The target was a quinone oxidoreductase family protein from Actinomycetes, possibly a single domain of it.

Target sequence: MKAVRFHETGGPEVLQYEDVEVPTPGPGQVRVRVAASAFNAADDGMRAGFLPIPVVLPHVPGYDVSGTVDALGEGVEDLAVGDAVIAFLPMERDGGAAEHVIAPADALVAAPTT

Starting binder sequence: SSEAEERARRVHLAAREFLKRKGLNPDDLPKYMVLYGIDKNGNPRPLSTSLEEGAEALKEYLR

Modelled complex:
């Protein structure tokens, strides 16, 4: 899949558009096919190295996600493939600046239609 | 938190509205990928309708 990620902190040029492996959801997780994501001040601070949040490099930014469930992990019962969802992801996890993102099932809510 | 959920809701609805303004069906949002920058006032600004274009637009947005 395609993703935007940074391998080191630094200026905006550290952001790379690259091919990465499609993630597989673990127990209690889903994979979301991303339709929209936002890059905010916290994402920018993490890229620049200004935040004391321990992220694993390389990191995919984007905590605000809108998309469609495309895979279910073990034990996920209240969601289905094709569900339109929104999520706010934990800052230390890979985010929504990618074609797919892994989210905890309990971080998802139904996307609004209006 | 409810504030965090509200931000994700705003991103989703802004993406639908952006498609509508481009003369596209907002229900087709899953066919696209919209990347936003959030300005200093907390308002979403659409950067692209594709991840590749969004990557370049994001670098420019941050300069």
């Amino acid at each position: 899949m395609k993703a935007v990620r940074f391998h080191e902190t630094g200026g905006p040029e550290v952001l790379q558009y690259e091919d990465v492996e499609v993630p597989t959801p673990g127990p209690g997780q889903v994979r979301v096919r991303v339709a929209a994501s936002a890059f905010n001040a916290a994402d920018d601070g993490m890229r620049a190295g200004f935040l004391p949040i321990p992220v694993v490099l390389p990191h995919v930014p984007g905590y605000d996600v809108s998309g469609t469930v495309d895979a279910l992990g073990e034990g996920v019962e209240d969601l289905a493939v094709g569900d339109a969802v929104i999520a706010f992801l934990p800052m230390e996890r890979d985010g929504g600046a990618a074609e797919h993102v892994i989210a905890p099932a309990d971080a998802l809510v139904a996307a609004p239609t209006t | 938190s409810s504030e965090a959920e509200e931000r994700a809701r705003r991103v989703h609805l802004a993406a639908r509205e952006f498609l509508k303004r481009k003369g596209l069906n907002p229900d087709d949002l899953p066919k696209y990928m919209v990347l936003y920058g959030i300005d200093k006032n907390g308002n979403p600004r659409p950067l692209s309708t594709s991840l590749e274009e969004g990557a370049e637009a994001l670098k420019e947005y941050l300069r």

All structures and binding outcomes here were predicted by computer, and none was measured.

The first variant carried A55->F in the binder's second helix, where the alanine touched target Y17. It was a better predicted binder than the starting design and became the baseline. The phenylalanine reached target V4, L15 and Q16 as well as Y17, while binder K59 lost its hold on target L15 and binder L62 left target R47. The ring probably covered enough of this largely nonpolar patch to outweigh those losses.

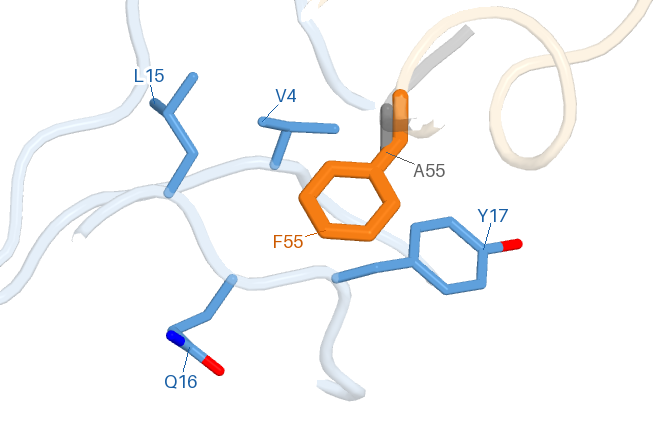
A55->F beside target V4, L15, Q16 and Y17, with the old side chain in gray, the new one in orange and target residues in blue. Dashes in these pictures mark polar contacts in a single prediction; the description keeps to bonds found in a majority of the models.

G37->V replaced a glycine in the binder's strand that only grazed target F39. This variant ranked higher and was carried forward. The valine made little contact with F39 either, and binder L35 drew back from target S37, so the contacts did not explain the gain. Valine favors a strand conformation far more than glycine does and may have steadied the segment that pairs with the target.

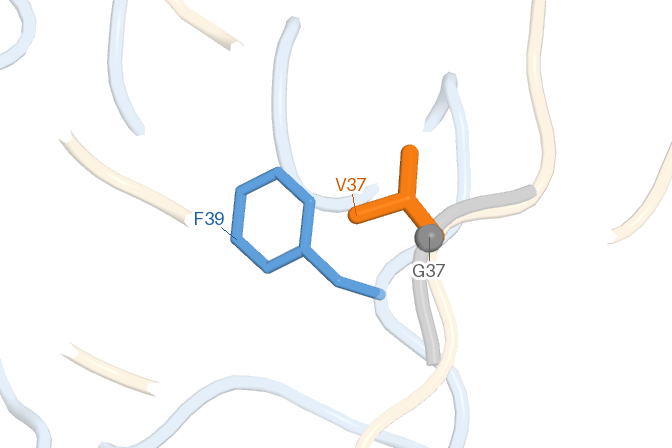
G37->V next to target F39.

L29->Y altered a binder loop residue that rested against target A35. The result was a poorer predicted binder. The tyrosine gave up A35 and merely brushed target T68, although binder P30 gained a contact with target R33. The larger ring may not have fitted where the leucine sat.

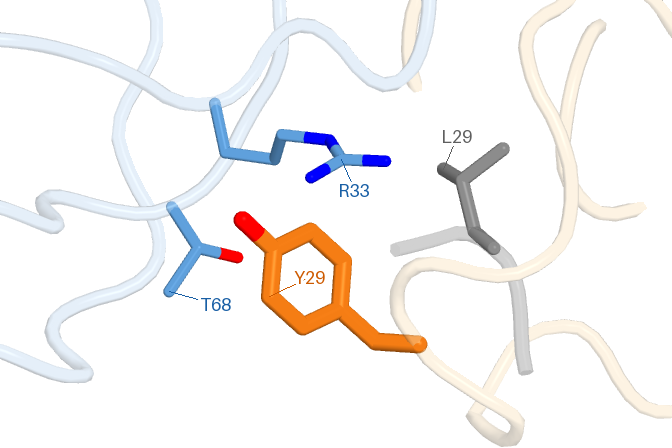
L29->Y near target R33 and T68, with the old binder superposed on the new pose.

In the second helix, K59->Y replaced a lysine lying at the fringe of target P12, E13 and L15. The ranking was essentially unchanged, and the baseline stood. The tyrosine settled against P12 and E13, but this extra contact at the rim apparently added little.

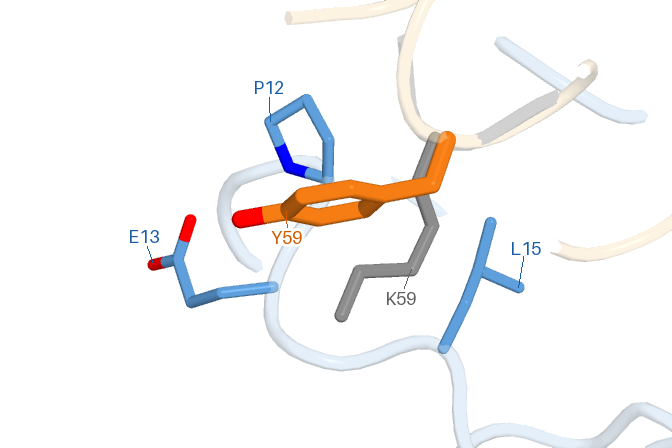
K59->Y with target P12, E13 and L15.

E52->Q removed the charge from a residue in the same helix that leaned on target Y17. The variant ranked about level with the baseline and was not adopted. Glutamine kept the contact, suggesting that the negative charge mattered little there.

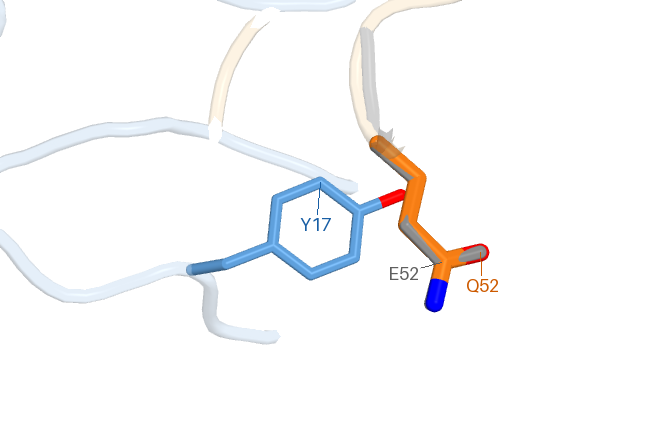
E52->Q beside target Y17.

M33->P changed the loop just before the binder's strand, where the methionine lay against target V34, A97 and A98. This variant ranked far lower. Proline retained only V34, and binder A8 lost target I86, while binder L35 and Y36 gained contacts with target A97 and A36, respectively. Either the lost methionine contacts or the rigid proline backbone could have been responsible.

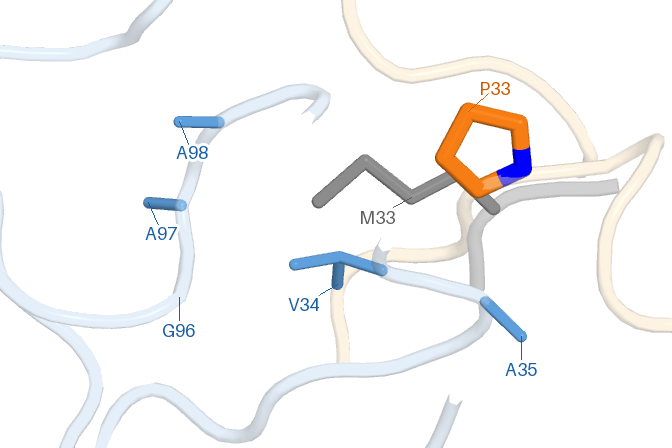
M33->P with target V34, A35, G96, A97 and A98.

L51->I was made in the second helix, at a leucine nestled among target K2, V4, Y17, A97 and A98. It gave a poorer predicted binder. Isoleucine picked up target A3 but lost V4 and A97. Because the two side chains are the same size, the site probably depended on shape, and branching next to the backbone is also less favorable in a helix.

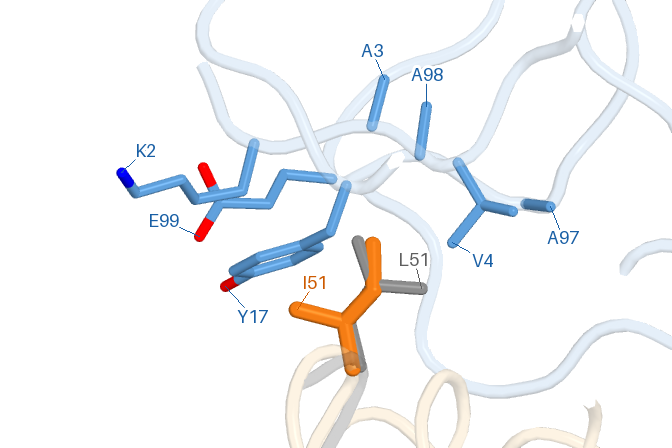
L51->I among target K2, A3, V4, Y17, A97, A98 and E99.

M33->S put a small polar residue in place of the methionine that contacted target V34, A97 and A98. Predicted binding stayed about the same, and the methionine was kept. Serine gave up those contacts but hydrogen-bonded to target R33, as did the backbone of binder Y32. The new bonds may have compensated, and this tolerance suggested that proline's backbone constraint had contributed to its penalty.

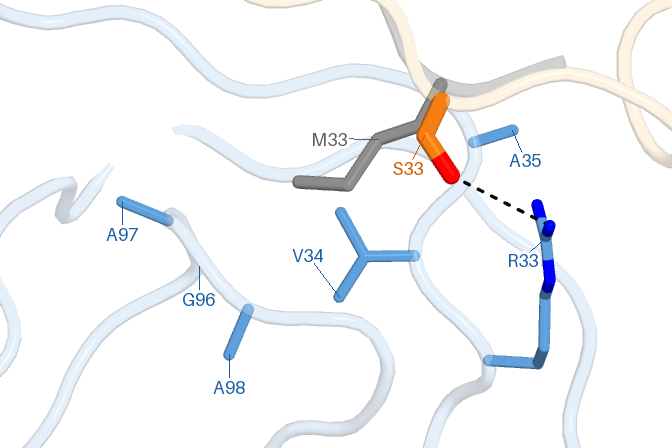
M33->S with target R33, V34, A35, G96, A97 and A98.

Y32->D changed the adjacent loop residue, which only skimmed target V34 and A35. The variant was a much poorer predicted binder. Aspartate made no stable contact with the target, but the loss of such light contact hardly explained the drop. The tyrosine may have supported the binder's own loop, or a negative charge may have been unwelcome there.

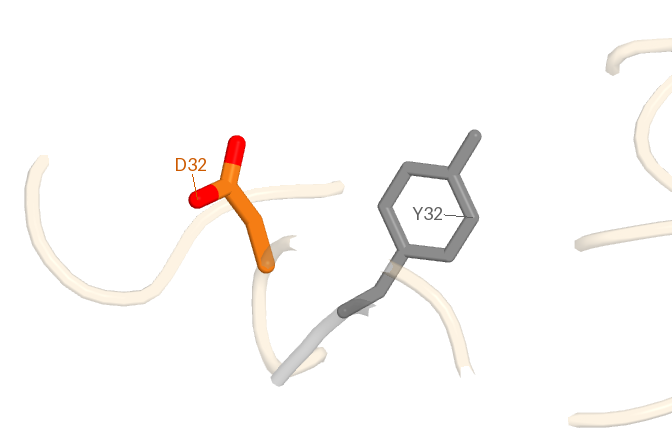
Y32->D, with the old binder superposed on the new pose and no target residue near enough to draw.

F55->L reduced the side chain that covered target V4, L15, Q16 and Y17. It ranked lower than the baseline. Leucine touched the same residues, while binder L51 gained target A3 and binder K59 regained its contact and hydrogen bond with target L15. Since both alanine and leucine trailed phenylalanine, a broad aromatic face probably filled this patch best.

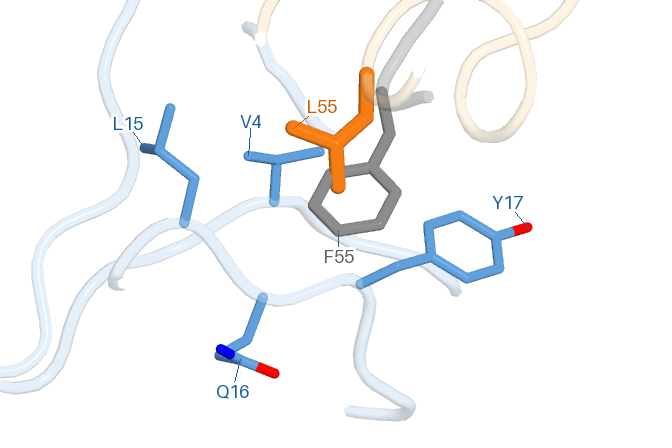
F55->L against target V4, L15, Q16 and Y17.

One helical turn further on, L58->M replaced a leucine in contact with target L15 and F39. A poorer predicted binder resulted. Methionine had the same partners, so the contacts offered no explanation, though its flexible, unbranched chain may have fitted less snugly.

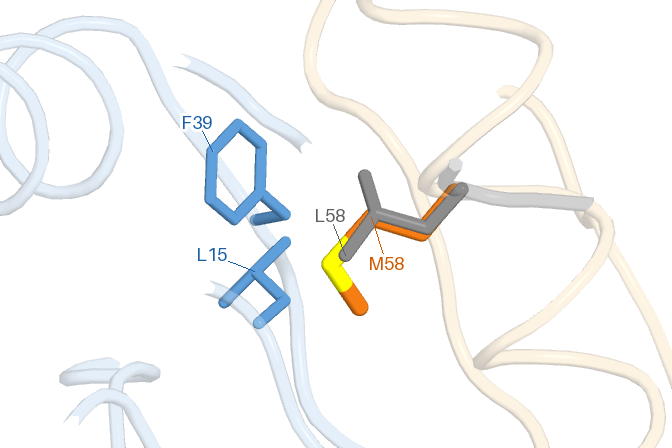
L58->M beside target L15 and F39.

In the binder's first helix, R9->H replaced an arginine that lay along target P112. This variant also ranked lower. Histidine still touched P112, leaving the cause unclear. Arginine's length, positive charge or stronger preference for helices could each have mattered.

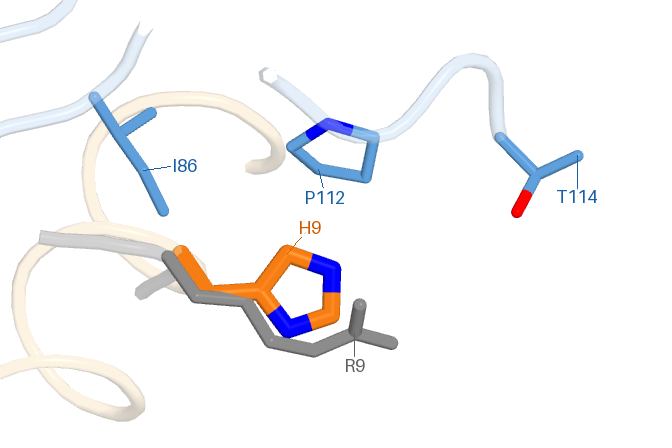
R9->H with target I86, P112 and T114.

Y36->L altered a binder strand residue that touched target A38 and formed backbone hydrogen bonds with target S37 and F39. The variant was a far better predicted binder and became the new baseline. Leucine preserved all of these interactions, while binder V11 gained contact with target A38 and binder R9 hydrogen-bonded to the backbone of target T114. The smaller side chain may have let the first helix sit closer to the target.

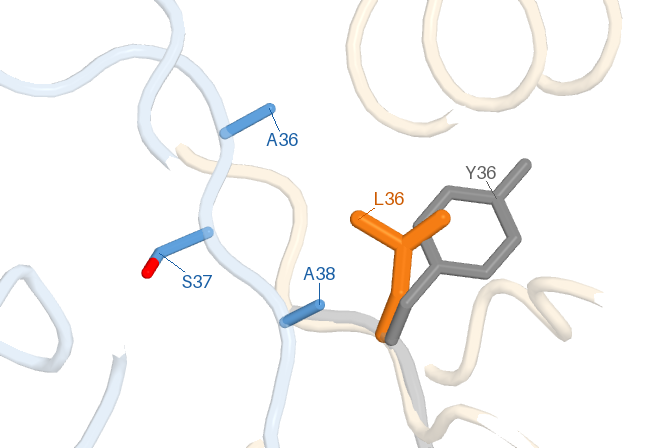
Y36->L with target A36, S37 and A38.

L35->F enlarged the neighboring strand residue, which had only slight contact with target S37 and A97. Its ranking was comparable to that of the baseline, which was retained. Phenylalanine pressed against target S37, F39 and A97, but binder V11 lost target S37 and binder V34 lost target A36. The gains and losses may have cancelled.

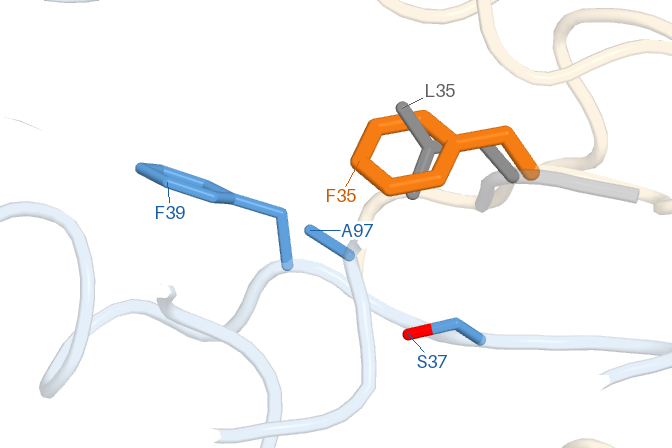
L35->F with target S37, F39 and A97.

M33->P was then applied to the baseline containing L36, in which the methionine still touched target V34, A97 and A98. Again the variant ranked far lower. Proline contacted target V34 and E99, and the first helix both gained and lost contacts, with binder R9 losing its hydrogen bond to target T114. A large penalty in both backgrounds, against none apparent for serine, pointed to proline distorting the approach to the strand.

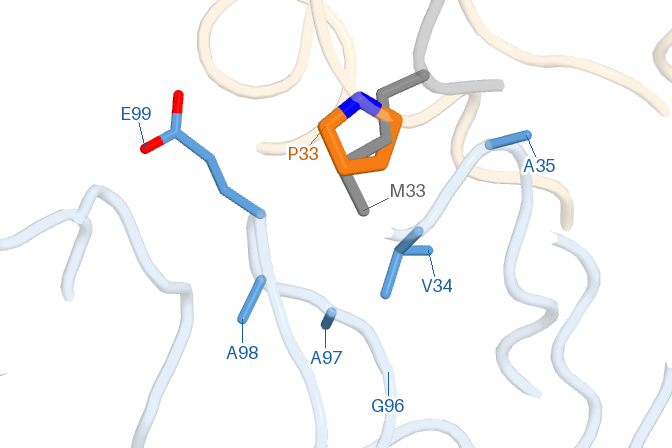
M33->P with target V34, A35, G96, A97, A98 and E99.

V34->W changed a binder strand residue that touched target A36 and paired with the backbone of target A35 and S37. It yielded a poorer predicted binder. Tryptophan kept these interactions, and binder A8 gained a hydrogen bond to target D64. However, binder R9 lost its bond to target T114, and binder M33 traded target A97 for E99. The bulky ring may have pushed nearby parts of the binder out of position.

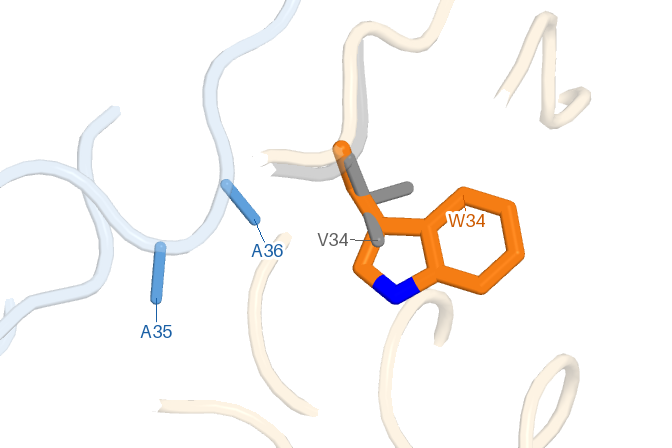
V34->W beside target A35 and A36.

Y32->E replaced the loop tyrosine at the margin of target V34 and A35. This variant ranked far below the baseline. Glutamate grazed the same residues, but in the first helix binder E5, R9 and V11 lost contacts with target F88, T114 and S37, respectively, while binder R7 gained target F88. As with aspartate, the effect was probably indirect, and loss of the ring could not be separated from gain of a charge.

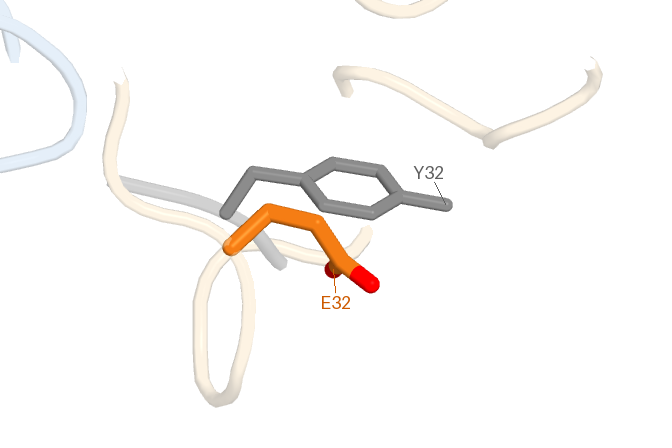
Y32->E, with no target residue near enough to draw.

The best design combined A55->F, G37->V and Y36->L. It was a far better predicted binder than the starting design, and its interface was modelled with confidence.

Final binder sequence: SSEAEERARRVHLAAREFLKRKGLNPDDLPKYMVLLVIDKNGNPRPLSTSLEEGFEALKEYLR

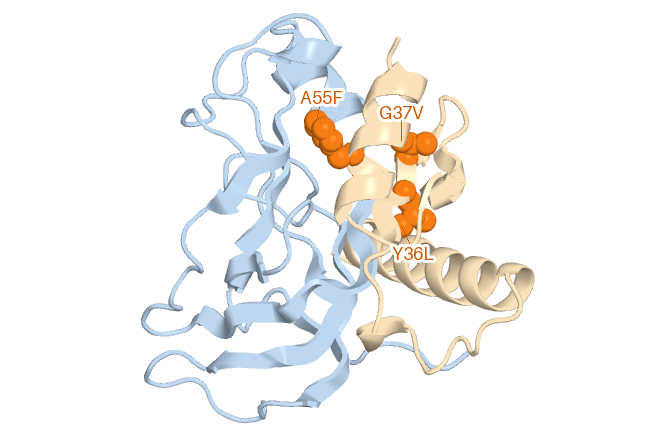
The final complex, with the target in pale blue, the binder in pale orange and side chains that differ from the start as orange spheres.

For this target, the predictions favored a binder strand whose residues 34, 36 and 38 paired with the backbone of target A35, S37 and F39. Moderately sized aliphatic side chains suited it, with valine at 34 and 37 and leucine at 36, whereas tryptophan at 34 and tyrosine at 36 ranked lower. The second helix did best with phenylalanine at 55 and leucine at 51 and 58, covering the nonpolar surface around target V4, L15, Y17 and F39. Even conservative replacements at these positions were disfavored.

In the first helix, arginine was preferred to histidine at 9. Binder R7 formed a salt bridge with target D64, and binder H12 hydrogen-bonded to target S66 and P112, although neither binder residue was varied. The loop favored leucine over tyrosine at 29 and tyrosine at 32, and the clearest things to avoid were an acidic residue at 32 and proline at 33. Serine at 33, phenylalanine at 35, glutamine at 52 and tyrosine at 59 were tolerated without any clear predicted benefit.